# Mutating a minibinder against an archaeal 4VR domain protein

The target is the 4-vinyl reductase (4VR) domain-containing protein from Candidatus Bathyarchaeota archaeon.

Target sequence: MRVSVEGEEPILRMTIGAFTQMLESLYRIFGSAGLSMIYVMGKERGIYEARRGFTELEGETSIMDVLKLALKRAERLGWGEMEIAELDTINGIVDIRIKKTPFSCRAPDASHCYFYRGYLSGIVSEILGEEMSCTLDKCLLKGDKECVIRIFRTR

Starting binder sequence: SSEEEKERVYKEALREFLEKVKENGLEGLFKEKDLEIIEEYVDDEDGEETFNDMLAKMPSPELAKILKTMKRQLLIDMAAELGTPVDVN

This is the structural model for those sequences.
């Protein structure tokens, strides 16, 4: 099998551990402000990826369908297995069930998980067209085997 | 009061930021005026200057964005710790 790389973006390969260590250095160097830098990096990435999804679907799909497609694209890129648990556009709430993720988000102060939470909030923010935040300290557990993260409208 | 507790939490986080910038020799990455503004807010523990007042004075919009995000994350953490939703209205 020949892989065509002409016209394709080059990739850099690294382990999840290497990636998270790079992120955690911001926390080590700047403290709490470093966590906000990690979160902003993730959010900018999520916004960018959601915009690519909008371009592909132009002009036909419900917000629910766009969210589902964006999460499927994120899954294909390796960000985790995720699905929409609740969508309430009136109250500005999107609950995402995390079935698998390369990131450990168990501890509230796990600095690398700020990237992932920013990433998900960025995807949702772009698709809903609203400023959204993600809770950093809670995973809505069901049976101790999965996490439901709430992304909510902020003002 | 709740508002005083929020401002105290913000000041603690910014004091940590300033300390780590100095510990790592990174003052040169920031405008001197930005660091002075932050230090002035942190040192005004009982004053009437709010975090938002401090942000409004900052010449660096990118640093102000980072600190505004830090404030928002601190508010989310405080609300979660108390078991209350973040007020979005």
């Amino acid at each position: 099998m020949r892989v065509s790389v002409e016209g394709e973006e080059p990739i850099l390969r690294m382990t999840i551990g290497a990636f998270t260590q790079m992120l955690e250095s911001l926390y080590r160097i700047f403290g709490s402000a470093g966590l906000s830098m990690i979160y902003v990096m993730g959010k900018e990435r999520g916004i960018y990826e959601a915009r690519r999804g909008f371009t592909e679907l132009e002009g036909e799909t419900s917000i629910m369908d766009v969210l589902k497609l964006a999460l499927k694209r994120a899954e294909r890129l390796g960000w985790g297995e995720m699905e929409i648990a609740e969508l309430d556009t009136i109250n500005g709430i999107v609950d995402i069930r995390i079935k698998k993720t390369p990131f450990s988000c168990r501890a509230p102060d796990a600095s690398h998980c700020y990237f992932y939470r920013g990433y998900l909030s960025g995807i949702v923010s772009e698709i809903l067209g609203e400023e959204m935040s993600c809770t950093l300290d809670k995973c809505l557990l069901k049976g101790d085997k999965e996490c439901v993260i709430r992304i909510f409208r902020t003002r | 009061s709740s508002e005083e507790e929020k401002e105290r939490v913000y000041k603690e986080a910014l004091r940590e930021f300033l300390e780590k910038v100095k510990e790592n020799g990174l003052e040169g990455l920031f405008k001197e005026k930005d660091l002075e503004i932050i230090e002035e807010y942190v040192d005004d523990e009982d004053g009437e200057e709010t975090f938002n007042d401090m942000l409004a004075k900052m010449p660096s919009p990118e640093l102000a964005k980072i600190l505004k995000t830090m404030k928002r994350q601190l508010l989310i953490d405080m609300a979660a710790e108390l078991g209350t939703p973040v007020d979005v209205n």

All structures and binding effects described here are computed predictions, not experimental findings.

## Mutant 1: F17→K

Binder F17, in helix 1, rests against target F30 and A33. F17→K is instructive because it is predicted to impair binding. The binder shifts pose, and the lysine touches target I29 and F30, hydrogen-bonding to the I29 backbone. That bond probably cannot repay the loss of a ring on a nonpolar patch.

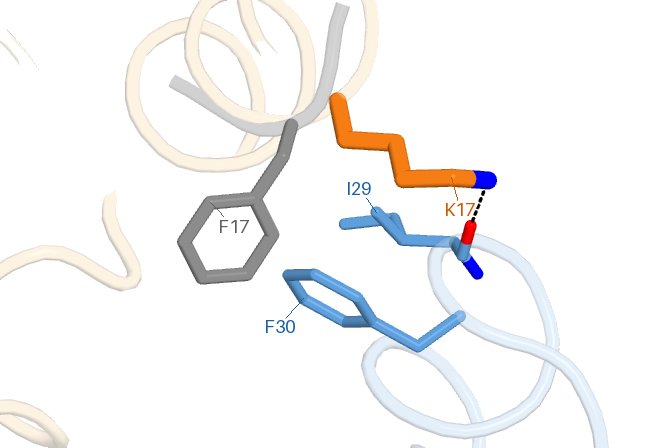
F17→K near target I29 and F30 (blue), with the old side chain gray, the new one orange and the old binder laid onto the new pose. Only one of the repeated predictions is pictured each time, with dashes for its possible hydrogen bonds; only those that persist from model to model count as bonds in the text.

## Mutant 2: E16→D, F30→P

Binder E16, in helix 1, touches target G31 and hydrogen-bonds to the backbone and side chain of S32. The binder's own F30, in a loop, meets target F30. Predicted binding with E16→D and F30→P worsens. No reliable pose emerges, so contacts cannot explain the loss.

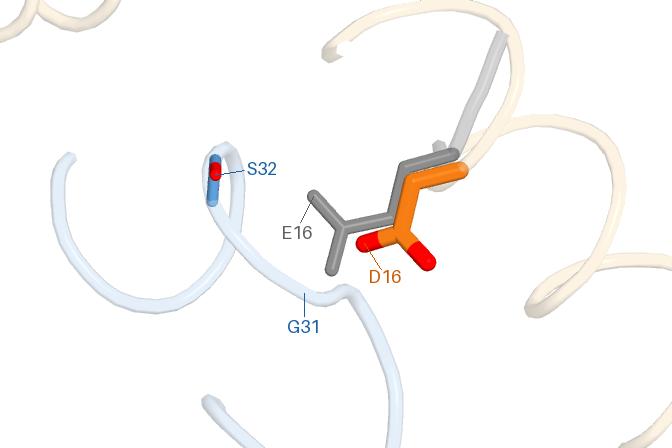
E16→D beside target G31 and S32.

## Mutant 3: A13→V, E16→L, I66→V

In binder helix 1, A13 grazes target S32 and E16 hydrogen-bonds to it. Binder I66, in helix 4, contacts target M37 and V40, and its backbone bonds to S36. In terms of predicted binding, this trio is a large step backward from the running best. The pose is uncertain. Leucine cannot make glutamate's hydrogen bonds, but no mutation can be singled out.

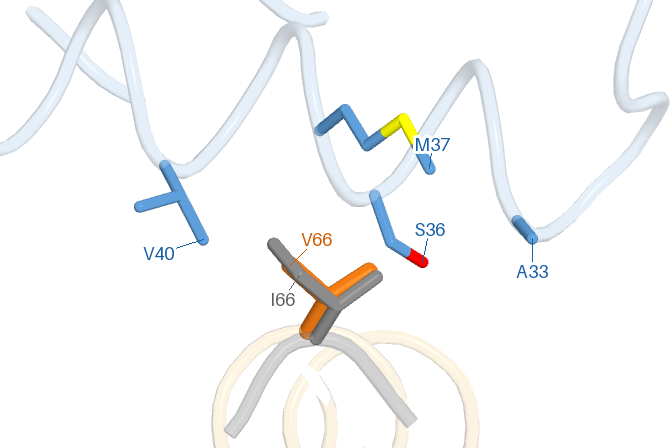
I66→V among target A33, S36, M37 and V40.

## Mutant 4: I76→N

Binder I76, in helix 4, lies against target T135 and F152. What I76→N does to modelled binding is reduce it. Asparagine trades that packing for a hydrogen bond to the target C134 backbone, while binder V86 and V88 lose contact with target F152 and T154, respectively. This patch seems to need nonpolar cover.

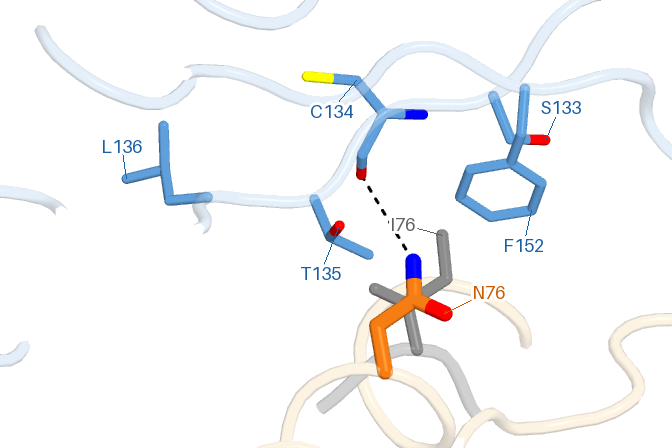
I76→N with target S133 to L136 and F152.

## Mutant 5: E16→M, M70→L

Binder E16 bonds to target S32, while binder M70, in helix 4, touches target S32 and A33. The variant with E16→M and M70→L is expected to bind less avidly than the running best. The new methionine finds no lasting partner, the leucine keeps only target S32, and binder N24 loses its bond to the target I29 backbone. Lost hydrogen bonding is a plausible cause.

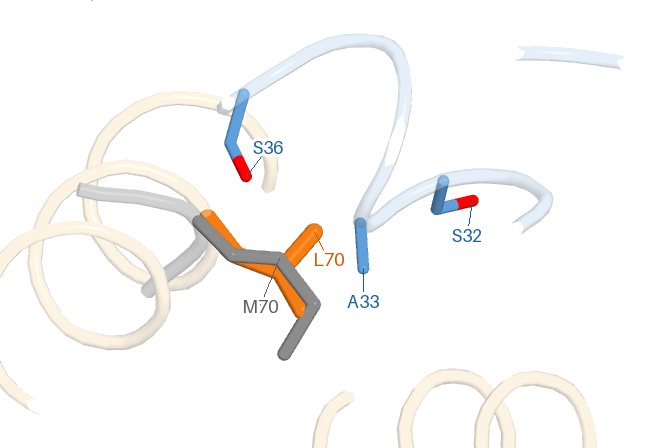
M70→L near target S32, A33 and S36.

## Mutant 6: M70→W

Binder M70, lying against target S32 and A33, now changes alone. The predicted binding verdict for M70→W: worsened. No dependable pose is available, though tryptophan may simply be too bulky to sit so close to the target helix.

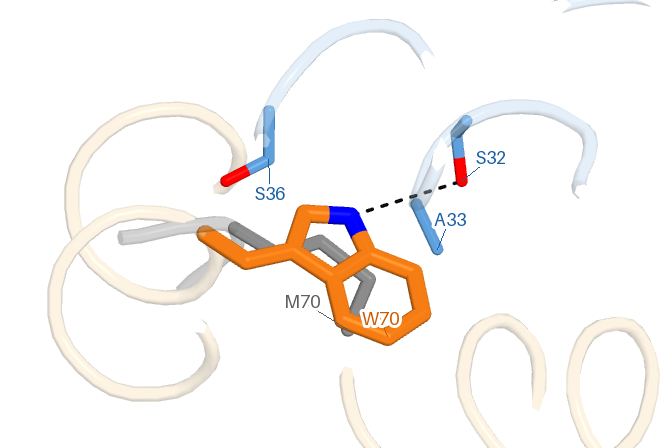
M70→W near target S32, A33 and S36.

## Mutant 7: M70→H

Binder M70 offers target S32 and A33 only packing. M70→H merits a look because it is predicted to improve binding, and it is carried forward. Histidine keeps those contacts, adds target S36 and hydrogen-bonds to both serines, although binder I66 and T69 lose some contacts. A medium-sized polar side chain apparently suits these hydroxyl groups.

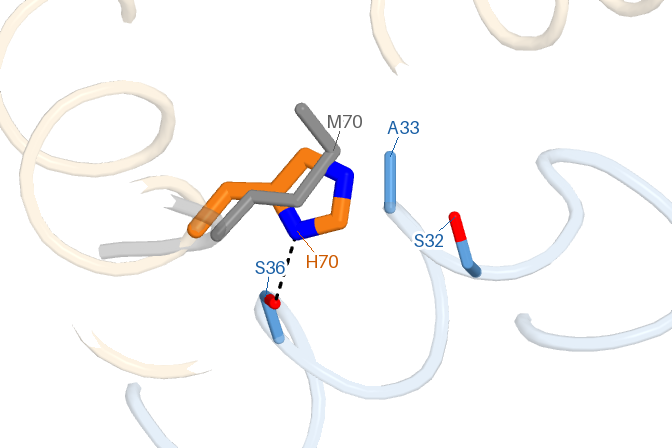
M70→H near target S32, A33 and S36.

## Mutant 8: I66→Q

In the running best, binder I66 touches target M37. Computed binding with I66→Q worsens. Glutamine contacts target M37 and V40 and bonds to the S36 backbone, but binder K65 loses its salt bridge to target E44, and binder H70 its bond to target S32. Accommodating an amide on this nonpolar patch may unsettle the neighbors.

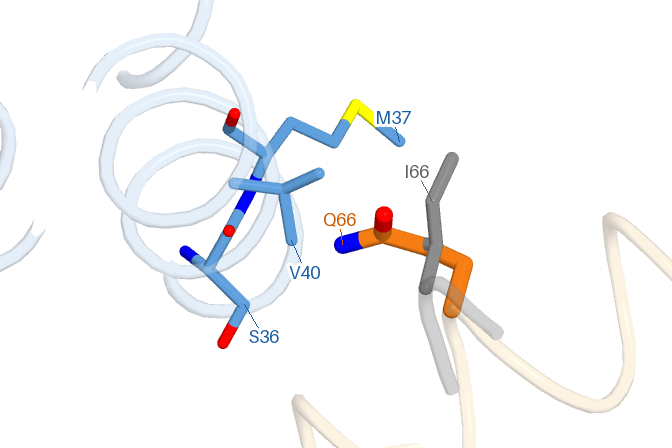
I66→Q beside target S36, M37 and V40.

## Mutant 9: A80→Q

Binder A80, in helix 4, makes no consistent contact with the target. In terms of predicted binding, A80→Q is an improvement over the running best, and it is kept. Glutamine hydrogen-bonds to the target L136 backbone, its length probably bridging a gap that alanine cannot.

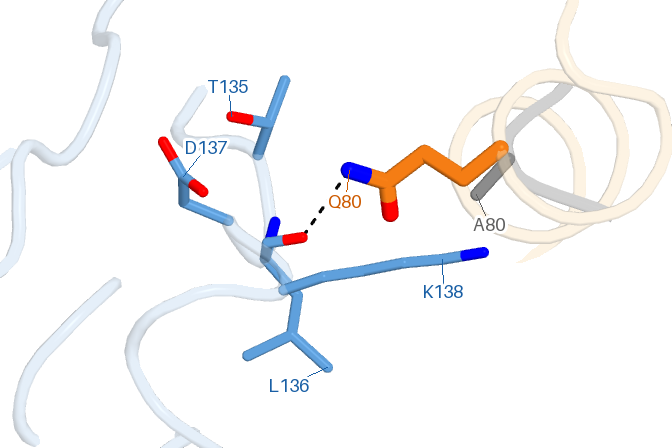
A80→Q alongside target T135 to K138.

## Mutant 10: F17→Y

Binder F17 sits against target F30 and A33. What F17→Y does to predicted binding is reduce it sharply. Tyrosine keeps both partners and adds target M37, but binder F30 parts from target F30, and binder E16 loses its bond to the target S32 backbone. As with lysine, a polar group seems unwelcome here.

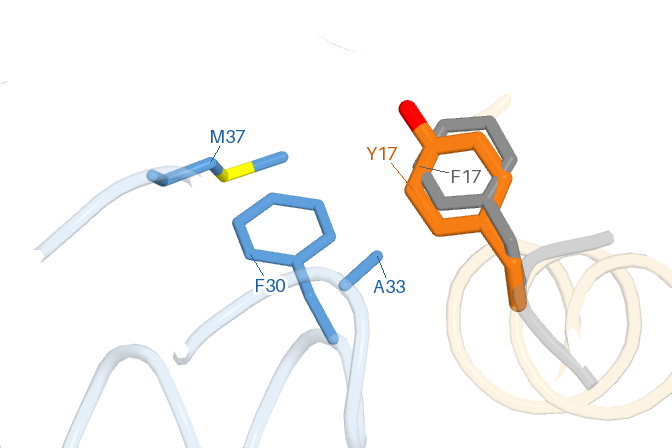
F17→Y with target F30, A33 and M37.

## Mutant 11: T69→F

Binder T69, in helix 4, nestles against target Y39 and V40. The T69→F variant is predicted to bind far less avidly than the running best. Phenylalanine touches target V40 and K43 but not Y39, and binder E16 and K20 lose contact with target G31. The large ring may wedge the surfaces apart.

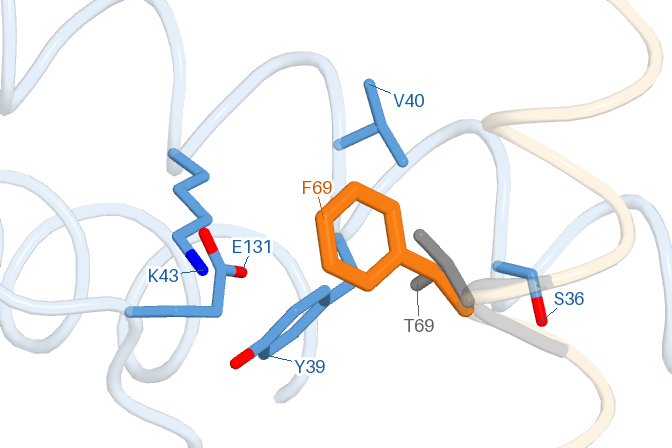
T69→F among target S36, Y39, V40, K43 and E131.

## Mutant 12: E16→D, V88→I

Binder E16 engages target G31 and S32, and V88, in the binder's terminal loop, touches target F152. The modelled binding verdict for E16→D with V88→I: much worsened. Aspartate only brushes target F30 to S32, and isoleucine lies on target T154. Aspartate is probably too short to keep the hydrogen bonds, though its effect is not isolated.

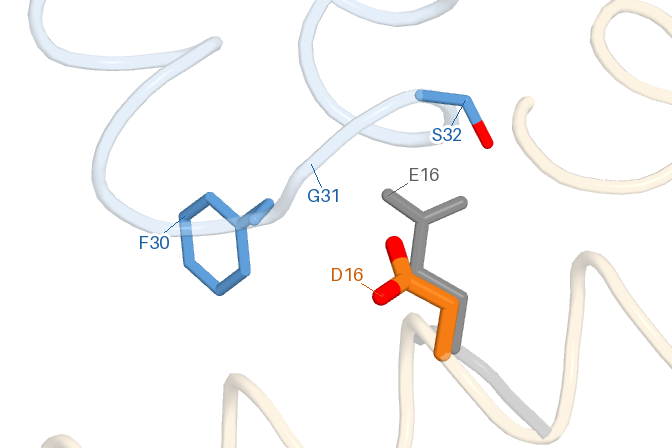
E16→D beside target F30, G31 and S32.

## Mutant 13: Q73→L, D77→E

In binder helix 4, Q73 touches target Y39 and hydrogen-bonds to R117, while binder D77 grazes target Y114. Q73→L with D77→E deserves attention because it improves predicted binding, and both are carried forward. Leucine fits against target S36, Y39 and Y114, whereas glutamate still only skims Y114. Nonpolar packing on the tyrosines may outweigh lost hydrogen bonds, including that from binder H70 to target S36, but either mutation could contribute.

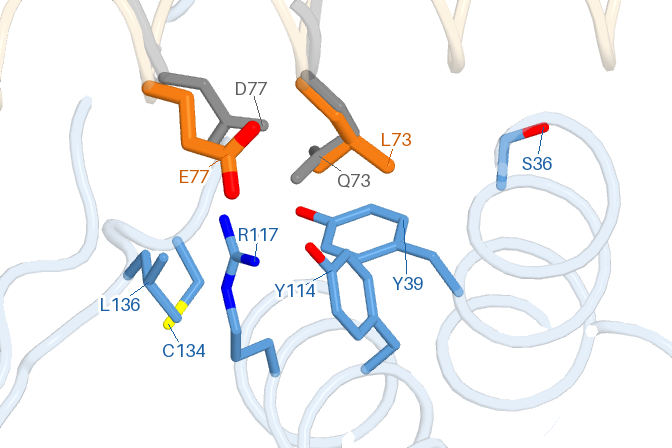
Q73→L and D77→E with target S36, Y39, Y114, R117, C134 and L136.

## Mutant 14: V88→F

Binder V88 now rests on target T154. Predicted binding with V88→F holds, and the mutation is not kept. The ring spans target F152 and T154, but binder Q80 stops packing against target L136, so gain and loss may cancel.

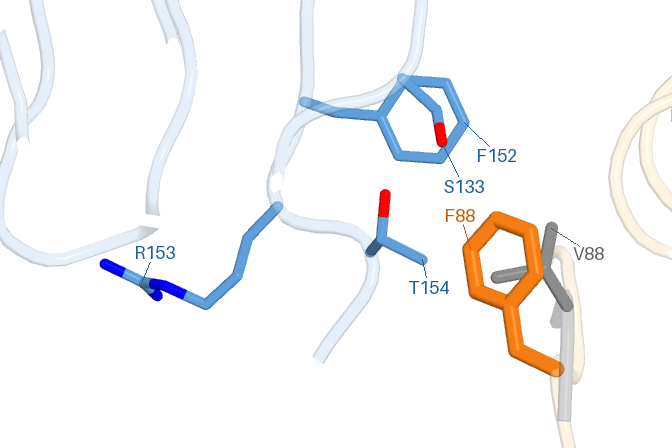
V88→F near target S133 and F152 to T154.

## Mutant 15: F30→I

Binder F30 meets target F30. In terms of computed binding, F30→I is a step backward from the running best. Isoleucine holds no stable contact with the target, which suggests that the ring's reach matters.

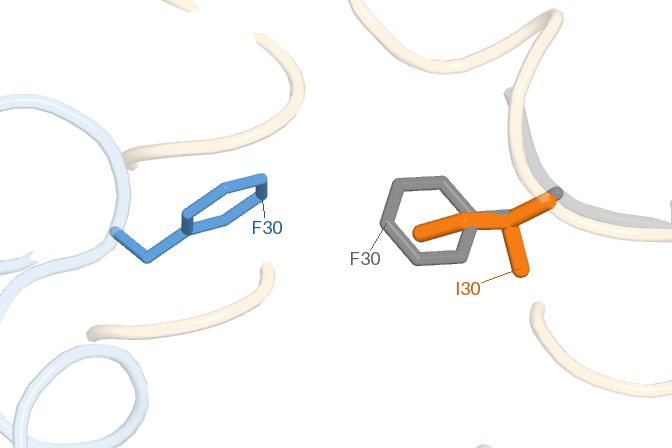
Binder F30→I beside target F30.

## Mutant 16: H70→E, V88→F

Binder H70 bonds to target S32 and touches S32, A33 and S36, while binder V88 contacts target T154. The variant with H70→E and V88→F is expected to bind about as well as the running best, which stays unchanged. Glutamate bonds to target S32 and the A33 backbone, phenylalanine adds target F152, and binder E16 loses its bond to the target S32 side chain. Since V88→F alone is neutral, glutamate seems a fair substitute for histidine.

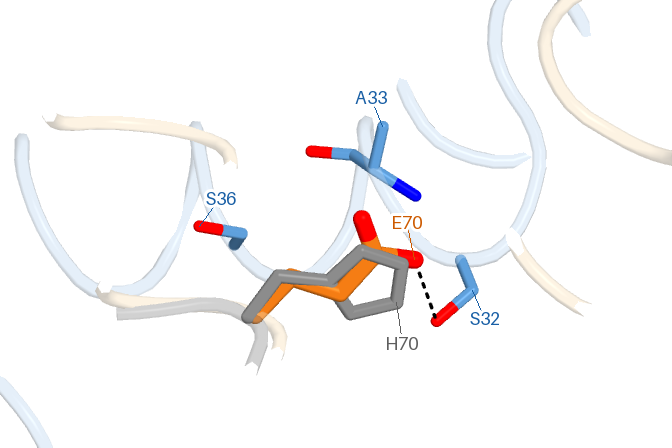
H70→E near target S32, A33 and S36.

## Mutant 17: H70→Q, R72→E, V86→I

Binder H70 bonds to target S32, binder R72 in helix 4 forms a salt bridge with target E131, and binder V86 in the terminal loop touches target F152. What these three mutations do to predicted binding is improve it, and all are kept. Glutamine and isoleucine preserve the contacts with target S32 and F152, while glutamate replaces the salt bridge with a hydrogen bond to target S133. The contacts do not reveal which change helps.

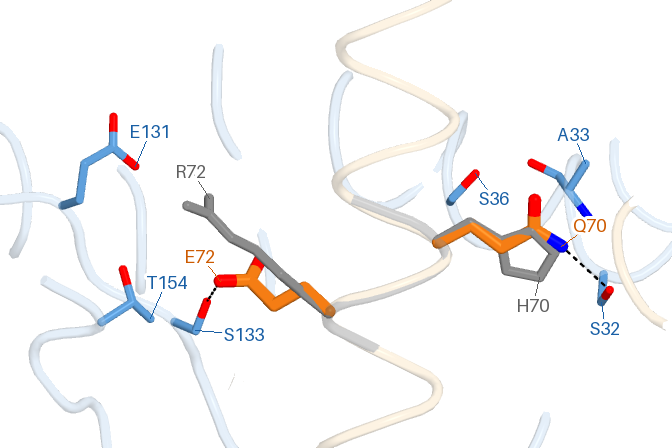
H70→Q and R72→E with target S32, A33, S36, E131, S133 and T154.

## What the target asks of a binder

Mutant 17 is the best design overall and is predicted to bind far better than the start. It carries M70→Q, R72→E, Q73→L, D77→E, A80→Q and V86→I.

Final binder sequence: SSEEEKERVYKEALREFLEKVKENGLEGLFKEKDLEIIEEYVDDEDGEETFNDMLAKMPSPELAKILKTQKELLLIEMAQELGTPIDVN

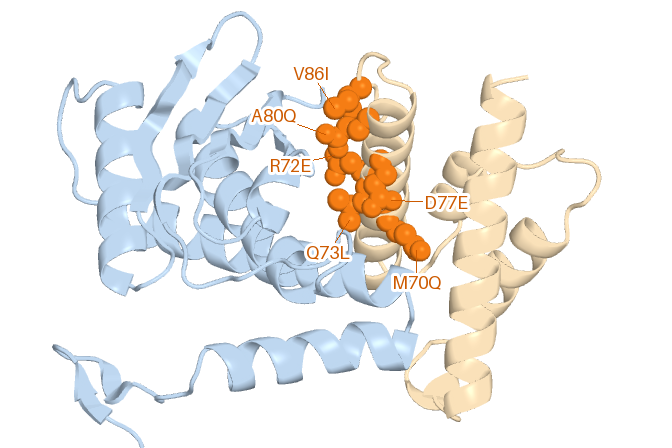
The final complex, with the target pale blue, the binder pale orange and side chains that differ from the start as orange spheres.

The predictions favor nonpolar cover for the target's aromatic residues: phenylalanine at binder positions 17 and 30 against target F30, and isoleucine at binder position 76 against target F152. Binder L73 on the target tyrosines and binder I86 on target F152 fit this pattern, though neither is tested alone. Binder I66 and the compact T69 suit the target helix around M37 to V40.

They also favor polar side chains that reach a partner: histidine, glutamine or probably glutamate at binder position 70 for target S32, and glutamine at position 80 for the target L136 backbone. Binder E16 appears worth keeping, since every mutant lacking it fares worse, although each carries other mutations too. Binder position 88 accepts valine or phenylalanine.

The changes to avoid in the binder, by these predictions, are polar groups at positions 17, 66 and 76, bulky rings such as phenylalanine at 69 or tryptophan at 70, and loss of the ring at 30.